# Side-chain replacements in a nanobody against a DUF7832 protein

The target was a DUF7832 domain-containing protein from Bacteroidota.

Target sequence: MKKYDDASWHYGGDFPPGLPQINGATHIGIFLTWFIENNLLSGEQLEDFEDDIQNVKNRTLTGSEYLMRNCDGKLTSNDLNKTGNEFAKAYYEDGTKFAKAYKDYLGDYARLLNIRVVNNLLDQDTLYRIENSWNNYDLLKTRIDERFEQWKEFKKKK

Starting nanobody, numbered sequentially along the chain: EVQLVESGGGLVQPGGSLRLSCAASGFTITFYLMSWVRQAPGKGLEWIGVIISEFMRHYNPSLKSLVTISRDNSKNTLYLQMNSLRAEDTATYYCARTDGDKYYKDISYMDIWGQGTTVTVSS

Co-folded model of the target and the binder:
């Protein structure tokens, strides 16, 4: 089992005082929302959480809330189907061949949401204060769509 | 076969800088949480920090102005940059692997350790 990220790594670490723990999940939840909308979840997730998946698609539940409620704050390979895992391994992780050719998810997230980067580090204060909003999701969705198409072409050349 | 090997330790003057390396073999460092830990003579283990990704790292608050953790995933190698070193920074420095399902500050969950590299800060 591969764990791509965990909200507790964020709120249990060097986290701004007074922020709710779910703020450590915003970037993970936005990524997961895209997978929900593109039908890239595992069969087990689809079977177990059908109502909440529909609520995310209808925008009455955020991906962060889905992650915390149904995934124990963890994004793992067990949550995604085969195609979803292949893409997540290439794009969510830094330093992969795909990420070097295009960019990793956090790099795109930071650029599109104007998170300060100093000496190649995200400013954690601004990172965890990004609004968990559908407007921010829609911005990221456009970039993730592009990266998914690029990844499909990239893997053909391998 | 799973192994971590630290290097780069030595004698350095107060106010000096040093970069430590940790070469991993037998596993991919991006699949785990990788940390630096140190032990001063006669003292317990002190957690220094962890790298989650290129853009996300966490540090012991008492050390964050002193240290920077980085990695080169293509070399499967972790680094610790230390600046403005003081006599109290004299220690053996270890890199360690934590299973990603465990709390990264809890040293008891670190399952693979290097042999350590010794840094001596002395005038």
């Amino acid at each position: 089992m591969k764990k791509y990220d965990d909200a507790s790594w964020h709120y249990g670490g060097d986290f701004p005082p007074g922020l709710p723990q779910i703020n450590g999940a915003t970037h993970i939840g936005i990524f997961l929302t895209w997978f929900i909308e593109n039908n890239l979840l595992s069969g087990e997730q689809l079977e177990d959480f059908e109502d909440d998946i529909q609520n995310v698609k209808n925008r009455t539940l955020t991906g962060s809330e889905y992650l915390m409620r149904n995934c124990d704050g963890k994004l793992t390979s067990n949550d995604l189907n085969k195609t979803g895992n292949e893409f997540a391994k290439a794009y969510y992780e830094d330093g992969t061949k795909f990420a070097k050719a295009y960019k990793d998810y956090l790099g795109d997230y930071a650029r599109l949401l104007n998170i300060r980067v100093v000496n190649n580090l995200l400013d954690q204060d601004t990172l965890y204060r990004i609004e968990n909003s559908w407007n921010n999701y829609d911005l990221l969705k456009t970039r993730i769509d592009e990266r998914f198409e690029q990844w499909k072409e990239f893997k053909k050349k391998k | 076969e799973v192994q971590l090997v630290e290097s780069g330790g030595g004698l350095v003057q107060p106010g000096g800088s040093l970069r430590l390396s940790c070469a991993a073999s037998g596993f991919t460092i991006t699949f785990y949480l990788m940390s630096w830990v140190r032990q001063a003579p006669g003292k317990g283990l002190e957690w220094i920090g962890v790298i989650i990704s290129e853009f996300m790292r966490h540090y012991n608050p008492s050390l964050k102005s002193l240290v920077t953790i980085s990695r080169d995933n293509s070399k499967n190698t972790l680094y610790l940059q230390m600046n403005s070193l003081r006599a109290e920074d004299t220690a053996t420095y270890y890199c360690a692997r934590t299973d990603g399902d465990k709390y990264y500050k809890d040293i008891s969950y670190m399952d693979i350790w290097g042999q350590g590299t010794t840094v001596t800060v002395s005038s």

All structures and binding outcomes described here were computed, and none was tested by experiment.

## CDR1 beside target W9

The first design replaced L with M at position 33 in CDR1, where the leucine rested against target W9. Computed binding went down relative to the starting nanobody, which remained the baseline. No reliable pose emerged to explain the drop, although the flexible methionine may have fitted the indole ring less well than a compact, branched side chain.

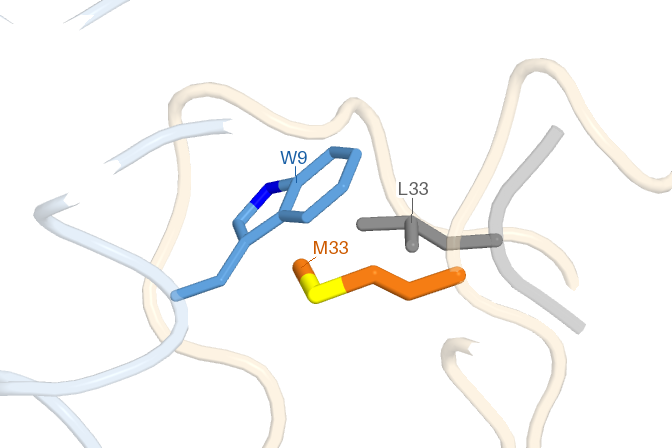
L to M at position 33, with the old side chain in gray, the new one in orange and target W9 in blue. Throughout, dashed lines are the polar contacts of just the one model drawn; the description keeps to bonds found in a majority of the models.

The next design tried L to Y at position 33, at the same contact with target W9. Computed binding went down sharply, and leucine was kept. The complex again could not be placed with confidence, so a poor fit of the large, hydroxyl-bearing ring was only a conjecture.

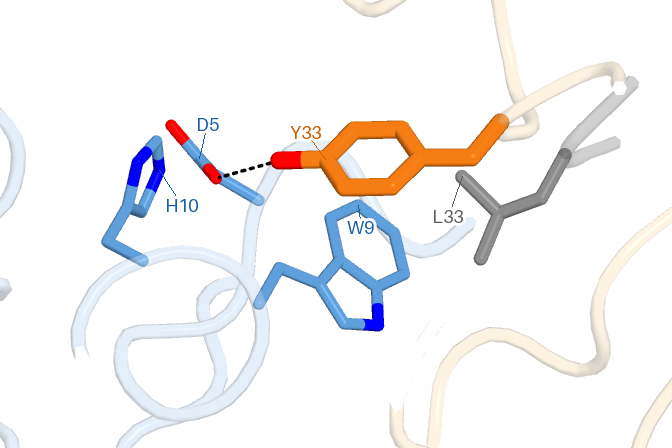
L to Y at position 33, shown with target D5, W9 and H10.

## CDR2 near target D104

F to R at position 55 altered a CDR2 residue that lay against target L106, G107, N120 and L122 and shared a backbone hydrogen bond with L122. Computed binding went up, and this design became the baseline. The arginine preserved that bond and the packing on L106 and L122, while adding a salt bridge to target D104 and a hydrogen bond to N120. Its long stem probably did much of the ring's nonpolar work, while its charged tip complemented the nearby acid.

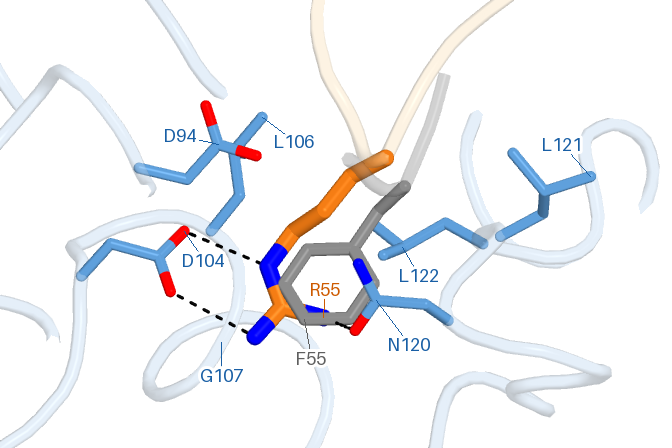
F to R at position 55, among target residues including D104, L106, N120 and L122.

## CDR1 and CDR3 at the target's N-terminus

In CDR3, G to K at position 100 added a side chain where the backbone alone had hydrogen-bonded to target K3 and W9. Computed binding was essentially unchanged, and the replacement was not adopted. The lysine leaned on W9 and retained the bond to K3, but the bond to W9 disappeared, as did those between binder Y59 and target D14. Gains and losses may have cancelled.

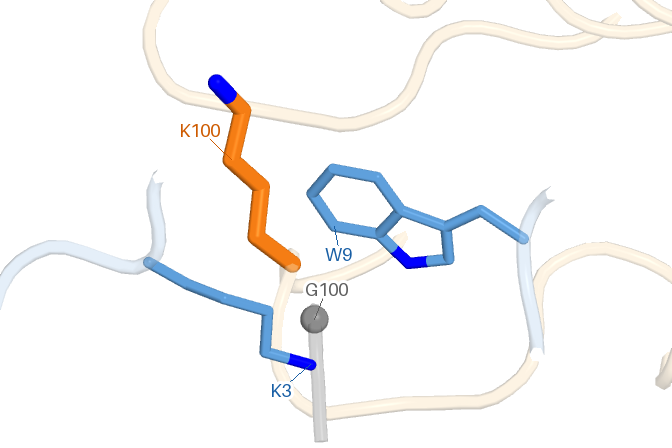
G to K at position 100, beside target K3 and W9.

Another design combined T to L at position 30 with D to I at position 101. The threonine had no lasting contact with the target, whereas the aspartate formed a salt bridge with target K3. Computed binding went down, and both were discarded. Binder L30 only grazed target E93 and D94, while I101 touched target M1 and bonded to K3 through its backbone. Losing the charge pair was a plausible cause, but neither replacement was tested alone.

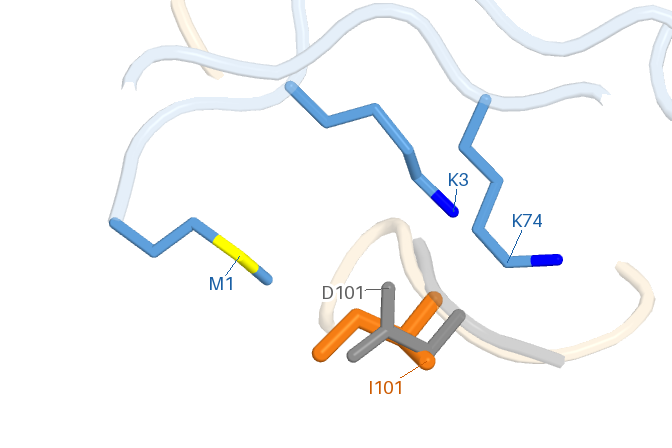
D to I at position 101, shown with target M1, K3 and K74.

## CDR2 around target D14, Q124 and L127

R to Y at position 57 exchanged a residue that packed against target L121 and made a backbone hydrogen bond to Q124. Computed binding went down, leaving the baseline as it was. Tyrosine made the same contacts, so these did not explain the result. The cost may have fallen on its neighbours, since binder M56 lost target L106, and binder H58 lost its packing on target H10 and its bond to D14.

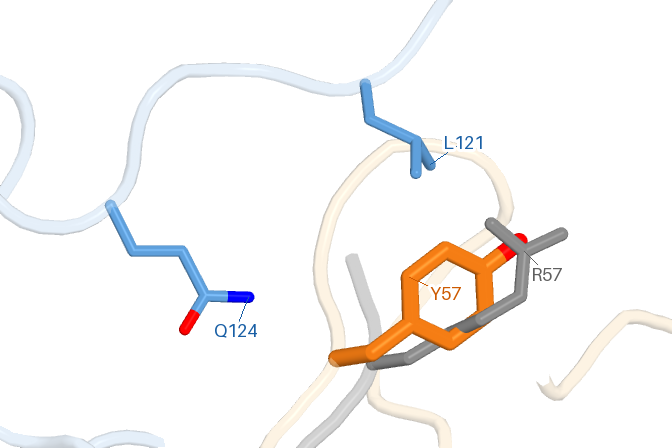
R to Y at position 57, next to target L121 and Q124.

Y to H at position 59 involved a residue whose backbone hydrogen-bonded to target D14. Here too computed binding went down, and tyrosine stayed. The histidine scarcely reached D14, and binder W47 and P61 came away from target G13. The tyrosine side chain may therefore have helped to position the surrounding backbone.

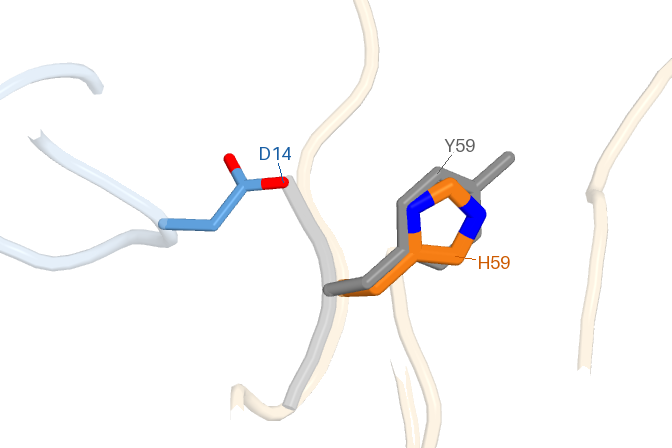
Y to H at position 59, shown with target D14.

M to K at position 56 changed a side chain nestled among target H10, H27, L106 and L127. Computed binding went down, and the design was set aside. Of those partners, lysine retained only L127. Although similar to methionine in length, it carries a charge that was probably costly to shield from water in this partly nonpolar site.

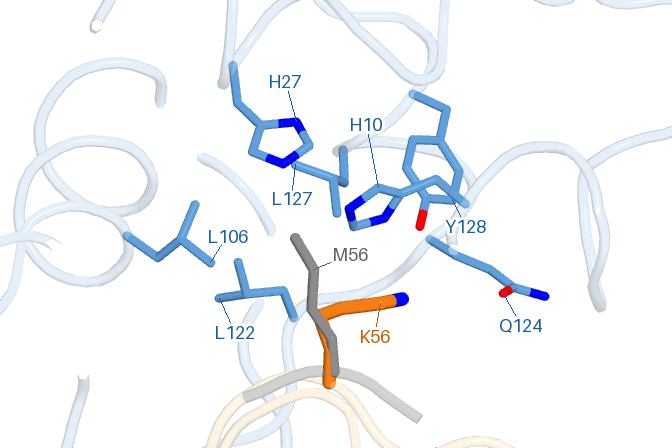
M to K at position 56, among target residues including H10, H27, L106 and L127.

L to F at position 33 was then paired with Y to K at position 59, the original residues having contacted target W9 and D14, respectively. The pair sent computed binding down and was not carried forward. Phenylalanine still met W9, but lysine only brushed D14, without the backbone bonds. This resembled the histidine variant at position 59, yet other replacements of L33 had also fared poorly, so either change could have contributed.

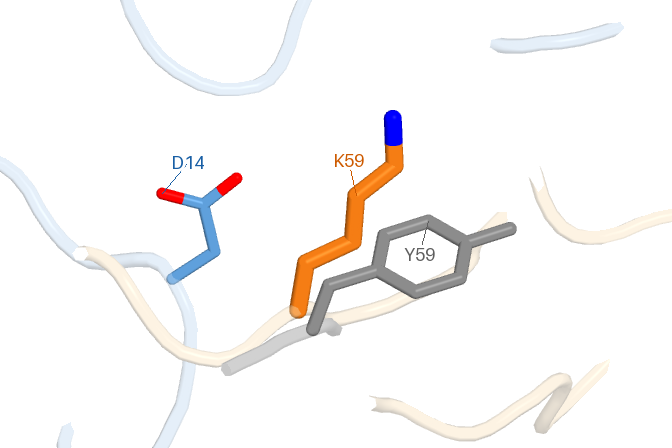
Y to K at position 59, shown with target D14.

R to T at position 57 shortened the side chain that had lain against target L121, on a residue whose backbone bonded to Q124. Computed binding went up, and T57 joined R55 in the baseline. Threonine gave up L121 but held the Q124 bond. Meanwhile, the backbone of binder E54 gained a bond to target N120, and R55 settled against target G107. Together with the tyrosine result, this suggested that a small residue let the neighbouring loop seat better.

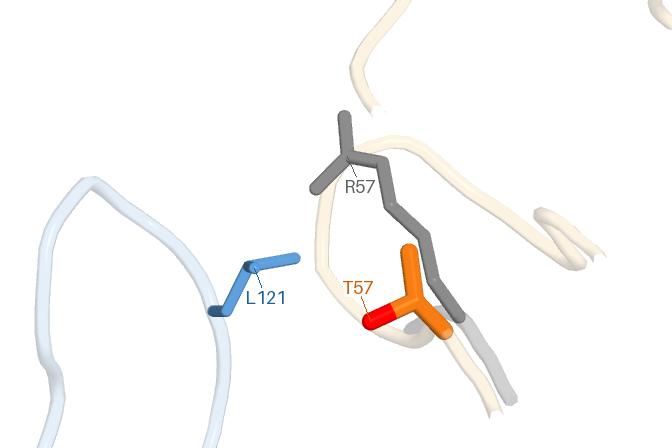
R to T at position 57, beside target L121.

H to Q at position 58 replaced a ring that packed against target H10 and Y128 and hydrogen-bonded to D14, Q124, Y128 and the H10 backbone. Computed binding went down, so histidine was retained. Glutamine still bonded to Q124 and Y128 and reached target G13 and the D14 backbone, but it lost H10, and binder Y59 lost its bonds to D14. The amide apparently reproduced some of the ring's polar role without its packing.

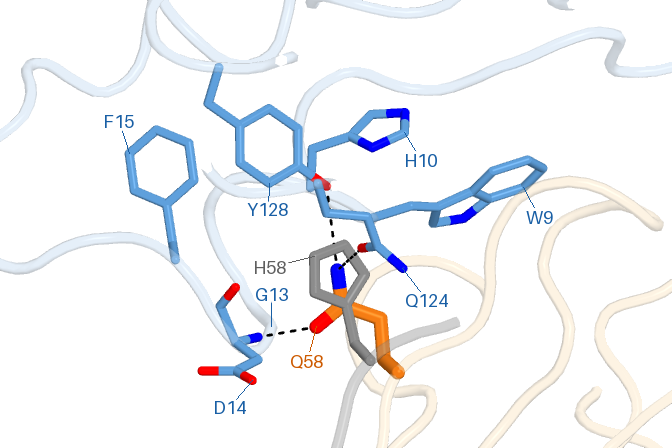
H to Q at position 58, among target residues including H10, G13, D14, Q124 and Y128.

## CDR2 at target D94 and L106

E to S at position 54 removed an acid that sat against the like-charged target D94, with its backbone bonded to D94 and N120. Computed binding held about level, and the baseline kept glutamate. Serine hydrogen-bonded to D94 and preserved the backbone bond to N120. Any relief from repulsion may have been offset by the lost packing.

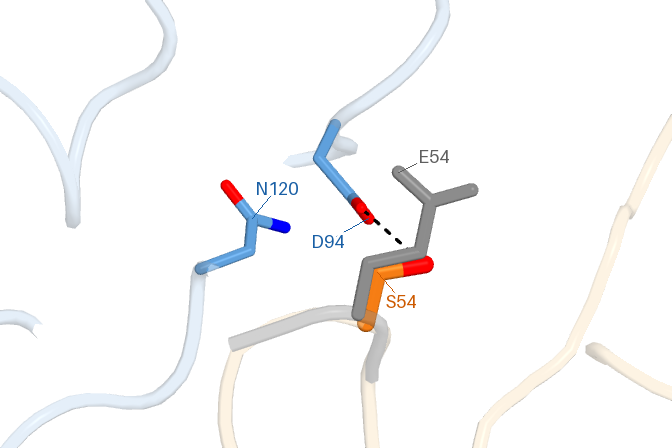
E to S at position 54, shown with target D94 and N120.

M to I at position 56 returned to the methionine enclosed by target H10, H27, L106 and L127. Computed binding went up, making this the new baseline. Isoleucine touched H10, L106 and L127 but no longer H27, so added contacts could not account for the gain. A more rigid, branched side chain may have filled the site with less loss of conformational freedom.

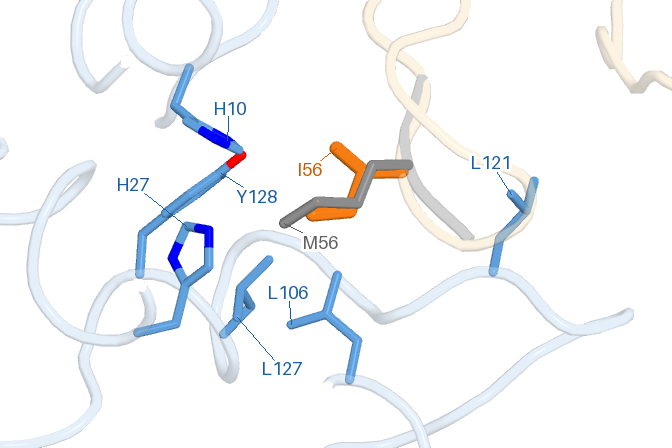
M to I at position 56, among target residues including H10, H27, L106 and L127.

I to W at position 56 then put an indole where isoleucine had met target H10, L106 and L127. Computed binding went down steeply, and isoleucine remained. The prediction gave no trustworthy arrangement of the complex, but tryptophan was most likely too large for the site.

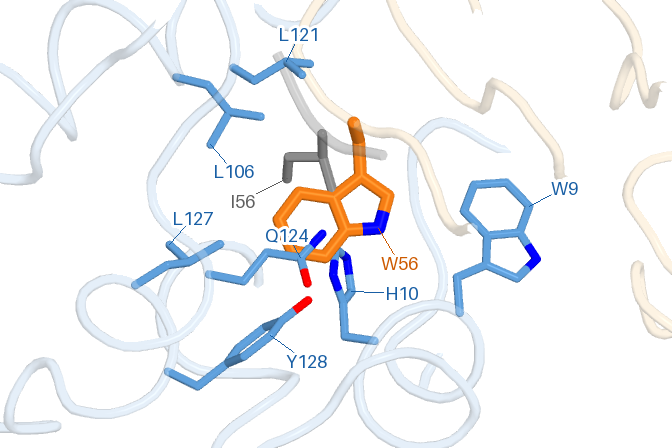
I to W at position 56, among target residues including W9, H10, L106 and L127.

## CDR1 and CDR3 at target K2 and K3

F to D at position 31 was combined with G to K at position 100. The phenylalanine had rested on target K2, and the glycine backbone had bonded to target K3 and W9. Computed binding went up, and both replacements entered the baseline. Binder D31 formed a salt bridge with K2, while K100 kept the backbone bonds, added one to the K3 backbone and packed against K3 and W9. Charge pairing and closer packing could each have helped. The lysine alone had been neutral, but on an earlier baseline, so the gain could not be assigned to the aspartate.

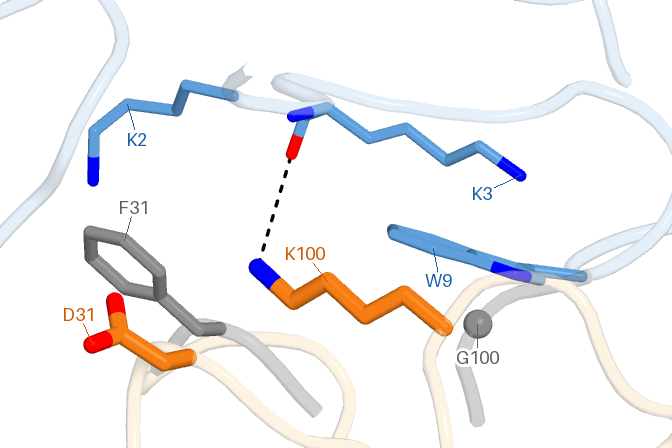
F to D at position 31 and G to K at position 100, shown with target K2, K3 and W9.

## The interface as a whole

The best design of the series carried D31, R55, I56, T57 and K100, and its computed binding was far above that of the starting nanobody.

Its sequence: EVQLVESGGGLVQPGGSLRLSCAASGFTITDYLMSWVRQAPGKGLEWIGVIISERITHYNPSLKSLVTISRDNSKNTLYLQMNSLRAEDTATYYCARTDKDKYYKDISYMDIWGQGTTVTVSS

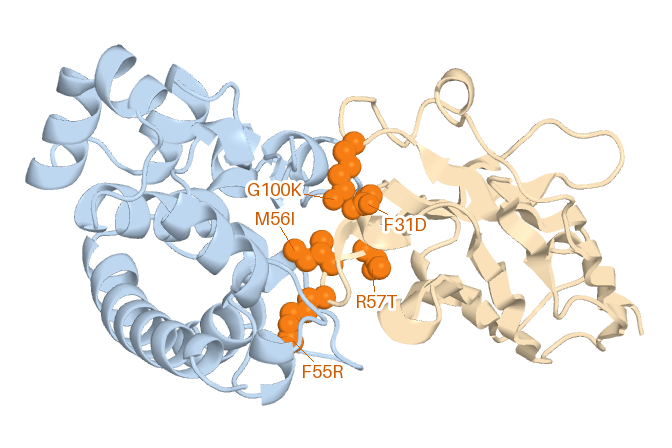
The whole final complex, with the target in pale blue, the binder in pale orange and the side chains that differ from the start as orange spheres.

The predictions placed much of the interface on CDR2. They favored arginine at binder position 55 to pair with target D104, a medium-sized, branched nonpolar residue at 56 against target H10, L106 and L127, and a small residue such as threonine at 57. They also favored keeping histidine at 58, for both packing and hydrogen bonding, and tyrosine at 59, whose backbone engaged target D14. Position 54 accepted glutamate or serine.

Elsewhere, the models preferred leucine at binder position 33 against target W9. Acids at 31 and 101, facing target K2 and K3, belonged to the best combination, though each was varied only alongside another replacement, and lysine at 100 was at least tolerated. Predicted binding suffered with methionine or especially tyrosine at 33, a positive charge or great bulk at 56, tyrosine at 57, and replacements at 58 or 59 that loosened the backbone's hold on target D14.